# Editing a minibinder against a TonB C-terminal domain-containing protein

The target is a TonB C-terminal domain-containing protein from unclassified Gemmatimonadota, possibly just one domain of it.

Target sequence: MPITAGETAVLTVNLLVATPAGPTVGPCDQFGPAYNTDNICFDTRPIPLTPTFIPVGADAPVTPRPAILLIKVSRDGRTLEAKVFVGSNVATFNDAAVDMAKNLRWNPAQKNGEAVEAWVQWQFPPVRQ

Starting minibinder: MEEFDSESFEEYLKEMEERLEEYKALIEEAKKNGASPAELAYLKNMYETYLIQYQMFKEYYASQ

The predicted pose of the binder on its target:
Amino acid sequence: MPITAGETAVLTVNLLVATPAGPTVGPCDQFGPAYNTDNICFDTRPIPLTPTFIPVGADAPVTPRPAILLIKVSRDGRTLEAKVFVGSNVATFNDAAVDMAKNLRWNPAQKNGEAVEAWVQWQFPPVRQ
Amino acid sequence: MEEFDSESFEEYLKEMEERLEEYKALIEEAKKNGASPAELAYLKNMYETYLIQYQMFKEYYASQ
């Protein structure tokens, strides 16, 4: 199935133009400098304990897009900061994603067998009711 | 905030499964078009994080 030019171009411009700053690829570096602003990396990414789908109603756009957030997760599995990296085209969706993120509990990032505070890029996808 | 409707569980799963197939197709098309390692890493991360959530959603609502 061919990718539509508009959808591919949007993803490429918003996410792939941002080349990671600094040296070679590690797990954190592959997602850009925003993941390493505090220079903390992980072996295992943080994973929320519940899914982060957000239902949308019939009045949402025909092709609703996710909100992609950058989230700072504490070593005890709590959201410390949440900010929108790539916003959704659904009204009020970004605010709903940030609110959900602030109430999430996480399996925290791990490095060398220890829980660490780290940034993670996490998607909040829509699902139509 | 809207809440998930348990009567729509199968419809949610079907939509999520369709989206997973779309991610797989995007990755394959990107490979065919010579996508950079950064482009592929981004698409694979989107697929993986969606798949993790889909699996959690199935387990959570199946246990309700």
């Amino acid at each position: 199935m061919p990718i539509t030019a508009g959808e591919t171009a949007v993803l490429t411009v918003n996410l792939l133009v941002a080349t990671p700053a600094g040296p070679t690829v590690g797990p954190c570096d592959q997602f850009g400098p925003a993941y390493n602003t505090d220079n903390i990396c992980f072996d295992t990414r943080p994973i929320p304990l519940t899914p982060t789908f957000i239902p949308v109603g019939a009045d949402a756009p025909v092709t609703p897009r996710p909100a992609i957030l950058l989230i700072k997760v504490s070593r005890d599995g709590r959201t410390l900061e949440a900010k929108v990296f790539v916003g959704s085209n659904v009204a009020t969706f970004n605010d709903a994603a940030v609110d959900m993120a602030k109430n999430l509990r996480w399996n925290p990032a791990q490095k060398n067998g220890e829980a660490v505070e780290a940034w993670v890029q996490w998607q909040f996808p829509p699902v139509r009711q | 905030m809207e809440e998930f409707d348990s009567e729509s569980f199968e419809e949610y799963l079907k939509e999520m499964e369709e989206r997973l197939e779309e991610y797989k197709a995007l990755i394959e098309e990107a490979k065919k078009n010579g996508a950079s390692p950064a482009e592929l890493a981004y698409l694979k991360n989107m697929y993986e994080t969606y798949l993790i959530q889909y699996q959690m959603f199935k387990e959570y609502y199946a246990s309700q």

Every structure and outcome here comes from computation, and none from measurement.

## T49V

With T49V in place, the binder is predicted to hold the target much more loosely, so the starting design remains the running best. Thr49, in the binder's second helix, rests on target Trp122 and hydrogen-bonds to Gln123. Valine is similar in size but has no hydroxyl: it touches target Trp122 and Arg45, and the bond disappears. The binder shifts, losing contacts at its N-terminus. The bond may help settle this particular pose.

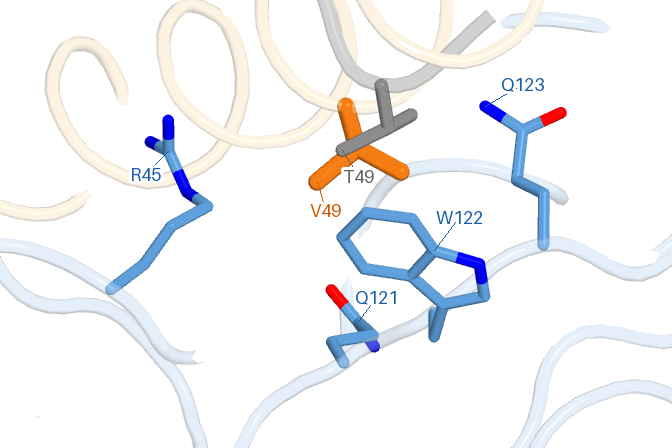
T49V, with the old side chain in gray, the new one in orange, and target Arg45, Trp122 and Gln123 in blue. The close-ups each come from a single predicted structure, whose polar contacts are dashed; the text goes by what most predictions agree on, which may be fewer bonds.

## M16Q, A41M and Y42L

This mutant shows sharply reduced predicted binding and is dropped. Binder Met16 lies against target Phe53, which the more polar glutamine only grazes. Leu42 trades the tyrosine's contact with target Ile68 for Leu15, and Met41 finds no lasting partner. Poorer coverage of hydrophobic surface is a plausible cause, though the edits cannot be separated.

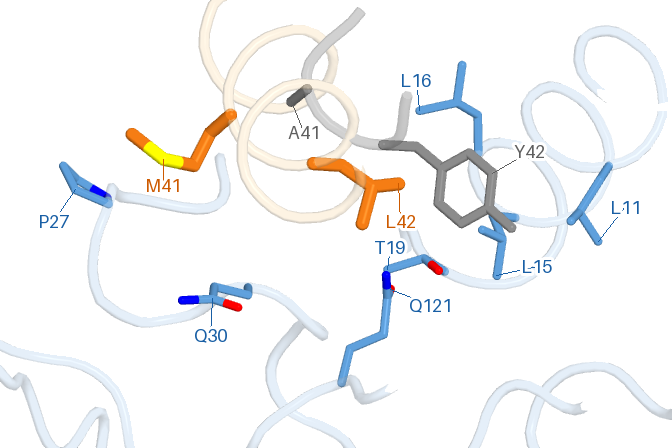
Y42L and A41M, with target Leu15, Leu16 and Gln30.

## R19K, Y23F and F57L

When these edits are modeled, the complex is strongly destabilized, with no reliable pose, and the running best stands. Binder Arg19 was marginal to the interface, but Tyr23 hydrogen-bonded to target Gln123, which phenylalanine's side chain cannot do. Leucine also removes the flat ring that Phe57 laid against target Pro51 and Phe53. Either loss could matter.

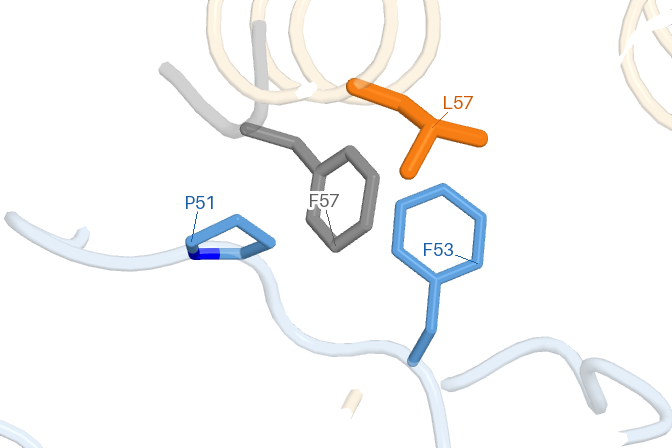
F57L beside target Pro51 and Phe53.

## E29D, A30D and E39D

Given these aspartates, the binder is expected to bind more loosely, and they are not kept. Binder Glu29 reached target Ile3 and Glu39 reached Leu16. In the shifted pose, Asp29 and Asp30 make no steady contact, and Asp39 only brushes target Thr19. Aspartate is short and poorly suited to helices, so both reach and helix stability may suffer.

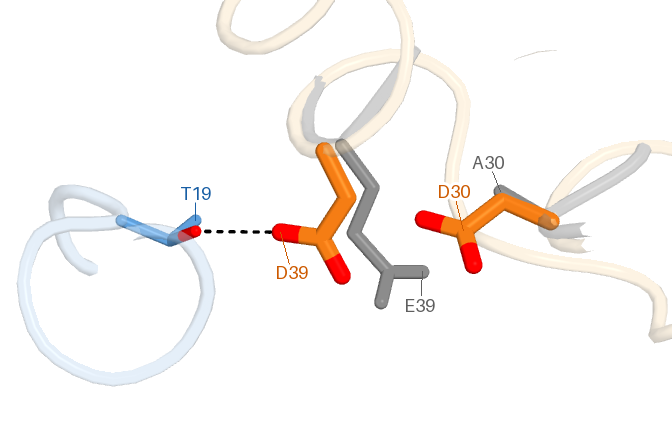
E39D and A30D with target Thr19, the old binder overlaid on the new pose.

## E48M, Y54V and M56Q

This mutant shows far weaker computed binding and is set aside. Met48 cannot form Glu48's salt bridge with target Arg45. Gln56 leaves target Thr50 and Pro51, where the methionine sat, for Arg45, while position 54 contributes little before or after. Losing a charge pair and nonpolar packing together may explain the drop.

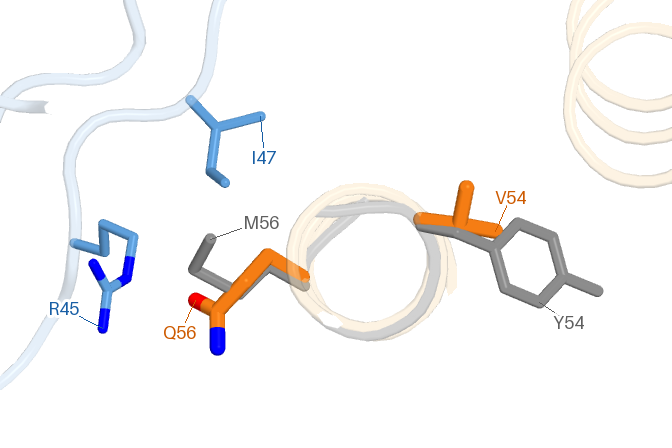
M56Q and Y54V with target Arg45 and Ile47, the old binder overlaid on the new pose.

## M46E

Modeling M46E badly destabilizes the complex and leaves no trustworthy pose, so methionine stays. Binder Met46 nestles against target Ile68 and Gln123, and its backbone hydrogen-bonds to Gln123. Glutamate probably pays a steep price for shedding water to put a charge beside the isoleucine.

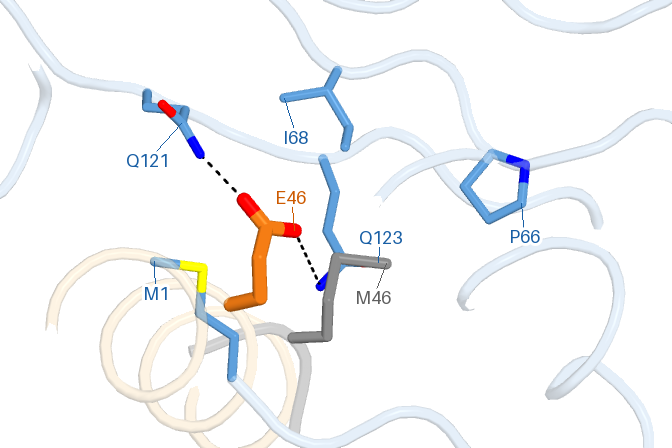
M46E among target Pro66, Ile68 and Gln123.

## E2A, Y42K and Y50I

With these edits, the binder is predicted to bind more loosely, in a different pose, and the running best is unchanged. Binder Glu2 touched target Pro55 and Val56, Tyr42 touched Ile68, and Tyr50 covered Phe53, Gln123 and Pro125. None of the replacements holds a steady contact, but with the whole binder repositioned, no single edit can be blamed.

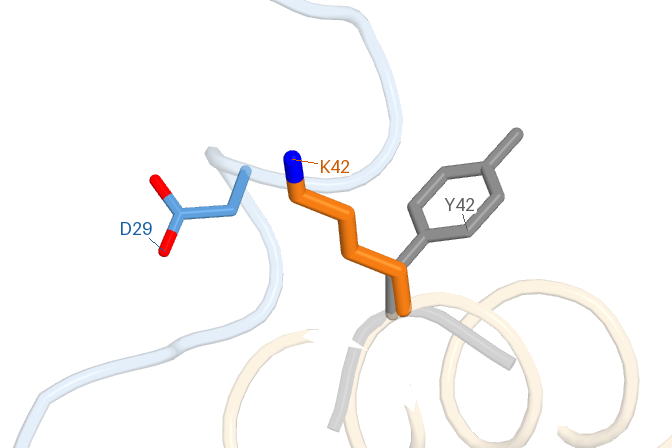
Y42K with target Asp29, the old binder overlaid on the new pose.

## Q53N

The Q53N mutant shows improved predicted binding and becomes the running best. Binder Gln53, in the second helix, hydrogen-bonds to target Thr52 and to the backbones of Thr52 and Gln123. Asparagine, one carbon shorter, preserves that network while giving up contact with target Pro51 and Trp122.

Nearby, binder Ile52 now meets target Trp122 and Met56 meets Pro48, although some contacts near the binder's N-terminus fade. The shorter amide may let the helix seat more snugly while still satisfying the target's backbone.

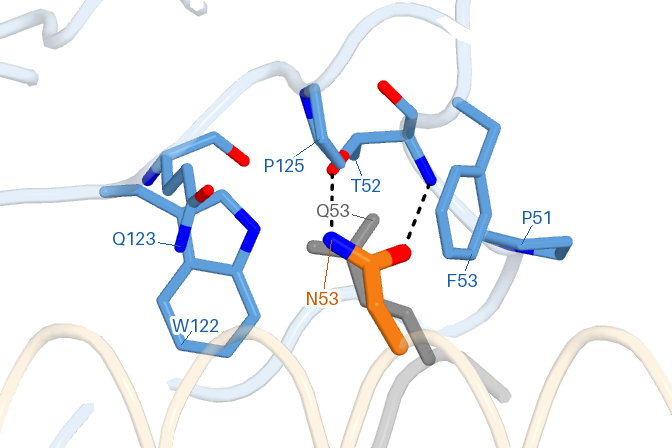
Q53N with target Thr52, Phe53, Trp122 and Gln123.

## E15K, E39W and Y50Q

When these edits are modeled on the Asn53 design, the complex is greatly destabilized and no dependable pose emerges, so they are discarded. Binder Glu15 and Glu39 were only skimming the target, whereas Tyr50 lay across target Phe53, Gln123 and Pro125. A polar glutamine may suit that patch poorly, but the new charge or bulky tryptophan could also be responsible.

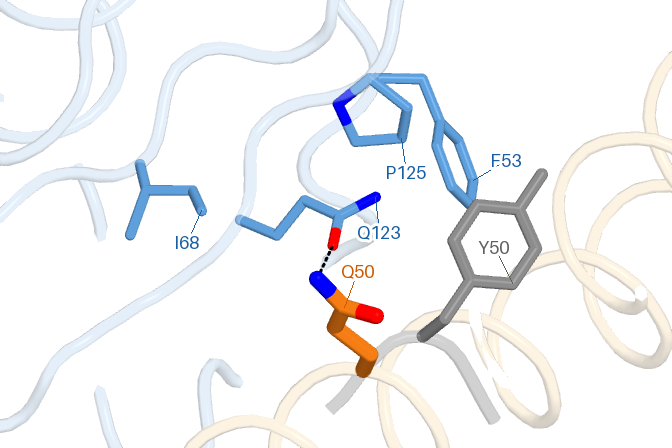
Y50Q beside target Phe53, Gln123 and Pro125.

## Y60H

Carrying Y60H, the binder is expected to bind about as before, and the edit is not retained. Tyr60, near the end of the second helix, leans on target Thr50 and Pro51. The smaller histidine loses steady contact as the pose shifts, suggesting that this packing is dispensable.

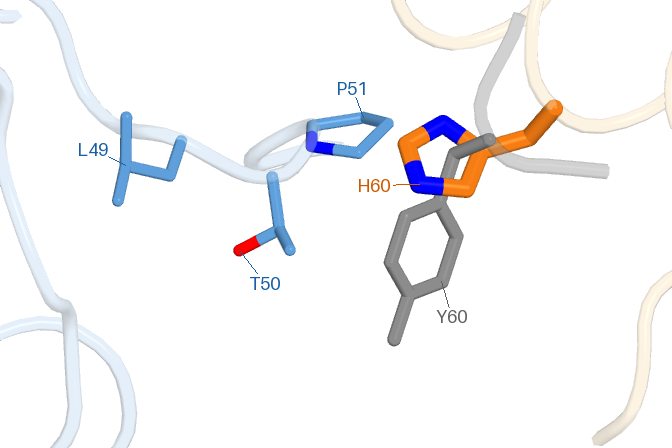
Y60H near target Thr50 and Pro51.

## E15R

The E15R mutant shows essentially unchanged predicted binding, so Glu15 stays. This first-helix glutamate only grazes target Val127 and Arg128, and arginine likewise just brushes Arg128. The pose adjusts, bringing binder Met46 against target Leu15. Tolerating a charge reversal suggests that this design depends little on the charge here.

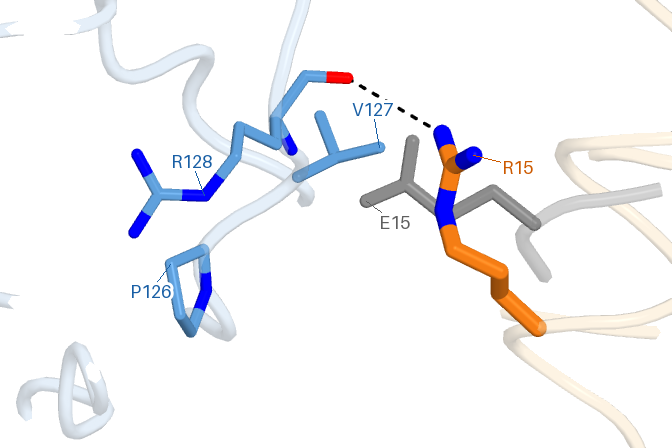
E15R near target Val127 and Arg128.

## L26V, E39F and M46L

When these edits are modeled, the complex is stabilized, and this mutant becomes the running best. Binder Leu46 keeps the methionine's contact with target Ile68 and the backbone hydrogen bond to Gln123, and adds packing against Val17. Position 26 moves from target Leu11 to Leu16, while Phe39 only skirts Thr19 and Thr24.

In the shifted pose, binder Arg19 also meets target Leu16, and Glu15 regains Arg128. A nonpolar leucine fits the lesson of M46E, but the credit belongs to the edits as a set.

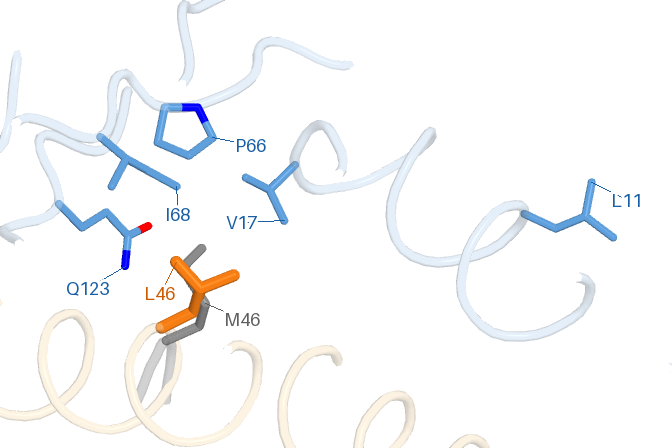
M46L with target Val17, Ile68 and Gln123.

## E15D, Y42Q and F57I

With these edits, the binder is predicted to bind far more loosely, without a credible pose, and the running best holds. In that design, binder Tyr42 hydrogen-bonds to the backbone of target Ala18 and lies against Pro20, Thr24 and Ile68. Phe57 covers target Pro51 and Phe53, and Glu15 bonds to the backbone of Arg128. Removing the rings and shortening the acid could disturb all these sites at once.

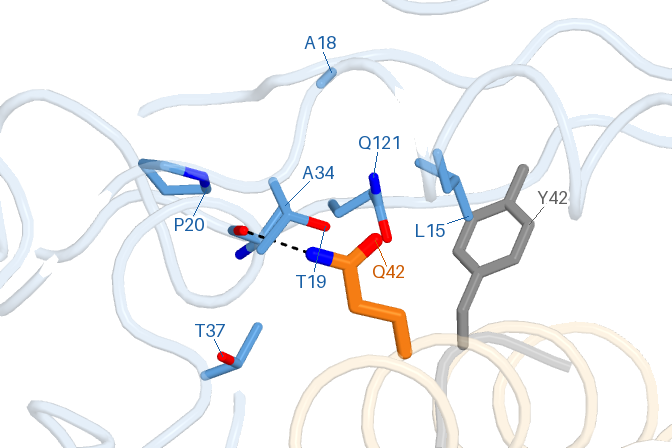
Y42Q with target Ala18, Thr19 and Pro20.

## E2L, Y42F and Y50A

This mutant shows about the same computed binding and is not carried forward. Binder Phe42 loses the bond to target Ala18 but lays its ring on Ile68, Phe85 and Gln121. Ala50 gives up nearly all the tyrosine's contact. Meanwhile Leu2, unlike the loosely engaged glutamate, settles against target Phe53, Pro55, Val127 and Gln129. Gains may offset losses, so Tyr50 is not indispensable in this combination.

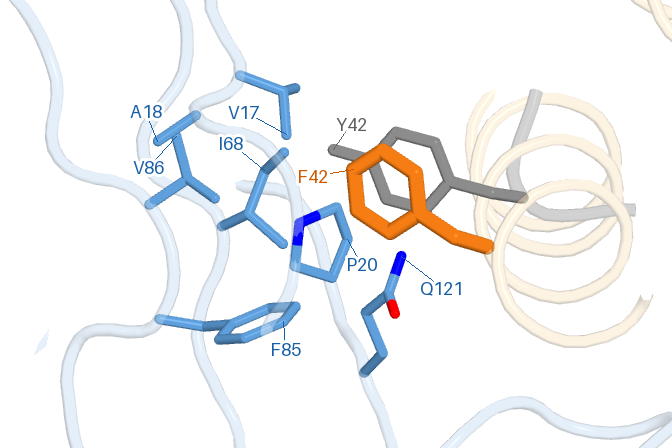
Y42F with target Ala18, Ile68, Phe85 and Gln121.

## T49V on the current background

When T49V is modeled on the present running best, the complex is essentially unaffected, and threonine is kept. Valine again forfeits the hydrogen bond to target Gln123, but now packs against both Trp122 and Gln123 with no shift in pose. The same edit was very costly in the starting design, so the intervening changes seem to have made the interface less reliant on that bond.

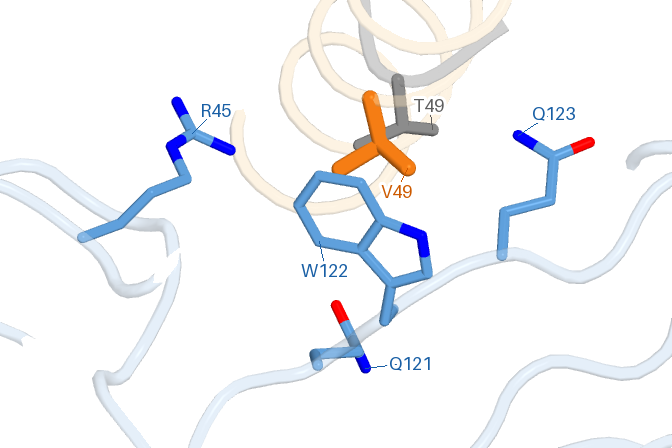
T49V with target Trp122 and Gln123.

## M1Y, E2Y and T49Y

With these tyrosines, the binder is expected to bind more loosely, and they are dropped. Tyr1 loses the methionine's hold on target Ile54, Phe93 and Ala96, while Tyr2 finds Pro55 and Met100. Tyr49 swaps the bond to target Gln123 for broad contact with Phe31, Arg45, Gln121 and Trp122. Its bulk may unseat its neighbors, since binder Leu46 loses target Val17 and Tyr50 loses Gln123, but the N-terminal edits could also contribute.

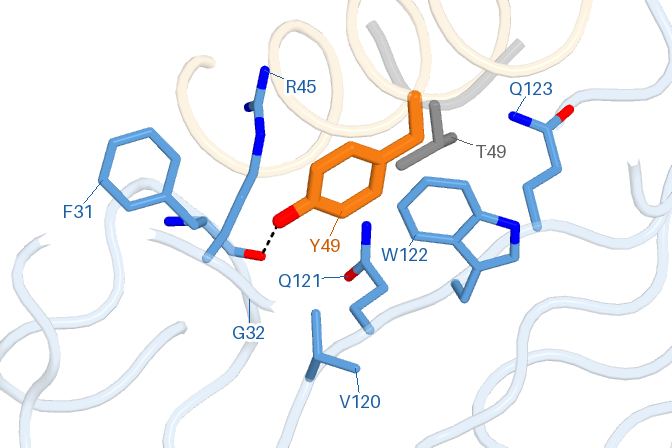
T49Y among target Phe31, Arg45, Gln121 and Trp122.

## N33K

The N33K mutant shows no real change in predicted binding, and the running best stands. Asn33, at the end of the binder's first helix, hardly reaches target Ile3 and Ala5. The longer lysine contacts target Gly6, while binder Met1 loses Ile54. This peripheral position seems to matter little.

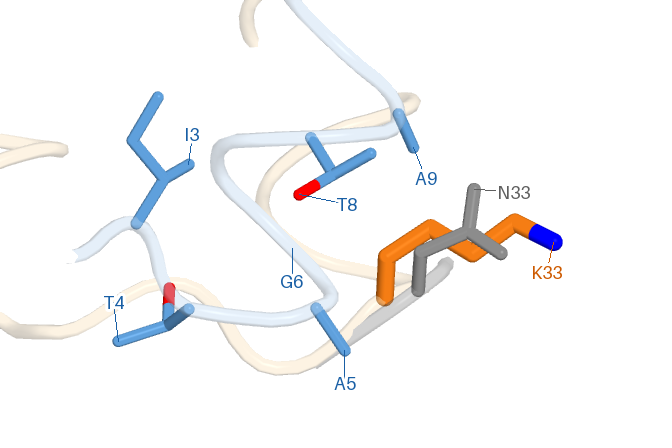
N33K near target Ile3, Ala5 and Gly6.

## E2K, E48Q and I52L

Modeled together, these edits leave the complex about as stable and are not adopted. Binder Gln48 loses the salt bridge to target Arg45, although Asn45 on the binder gains a hydrogen bond to that arginine, perhaps compensating. Leu52 keeps target Trp122 but loses Ile47, and position 2 remains marginal.

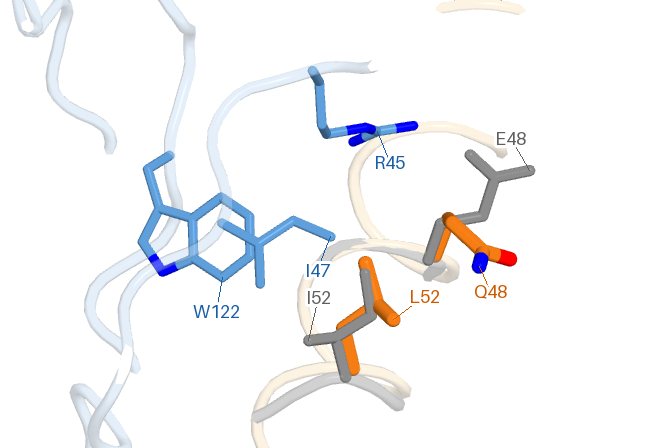
I52L and E48Q with target Arg45, Ile47 and Trp122.

## M56F

With M56F, the binder is predicted to bind more loosely, so methionine stays. Binder Met56 follows the target loop across Pro48, Thr50 and Pro51. Phenylalanine keeps Pro51 and picks up Ile47 but loses the rest, and binder Tyr12 loses its bond to target Gln129. A rigid ring probably fits this loop less well than a flexible chain.

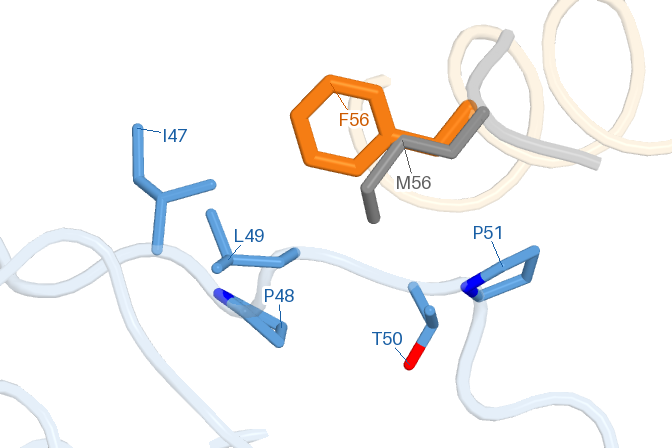
M56F against target Ile47, Pro48, Thr50 and Pro51.

## The overall best design

The best design carries L26V, E39F, M46L and Q53N. It has a confidently modeled interface and is predicted to bind far better than the starting design.

Final sequence: MEEFDSESFEEYLKEMEERLEEYKAVIEEAKKNGASPAFLAYLKNLYETYLINYQMFKEYYASQ

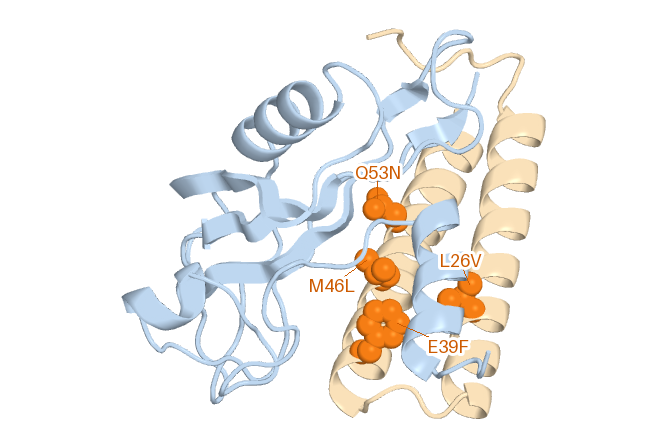
The final complex, with the target in pale blue, the binder in pale orange and the side chains that differ from the start as orange spheres.

## What this target wants from a binder

The predictions favor a helix that combines hydrogen bonds to target Thr52 and Gln123 with nonpolar packing around them. At binder position 53, they prefer the short amide of asparagine to glutamine. Position 46 suits leucine or methionine against target Ile68, and position 56 suits flexible methionine along the Pro48 to Pro51 loop. Small threonine at 49, beside target Trp122, works in both backgrounds, whereas valine is tolerated only in the later one.

Rings at binder positions 42 and 57 look worth keeping, although they were only removed alongside other edits. Binder Phe4, Met16 and Tyr50 help cover target Phe53, and Tyr23 bonds to Gln123. There appears to be more freedom at positions 15, 33 and 60, and the Glu48 salt bridge can be spared in at least one combination.

The predictions argue against glutamate at 46, phenylalanine at 56, and stripping several nonpolar contacts at once without adding others. They also favor retesting an edit when its surroundings change, since its cost can change with them.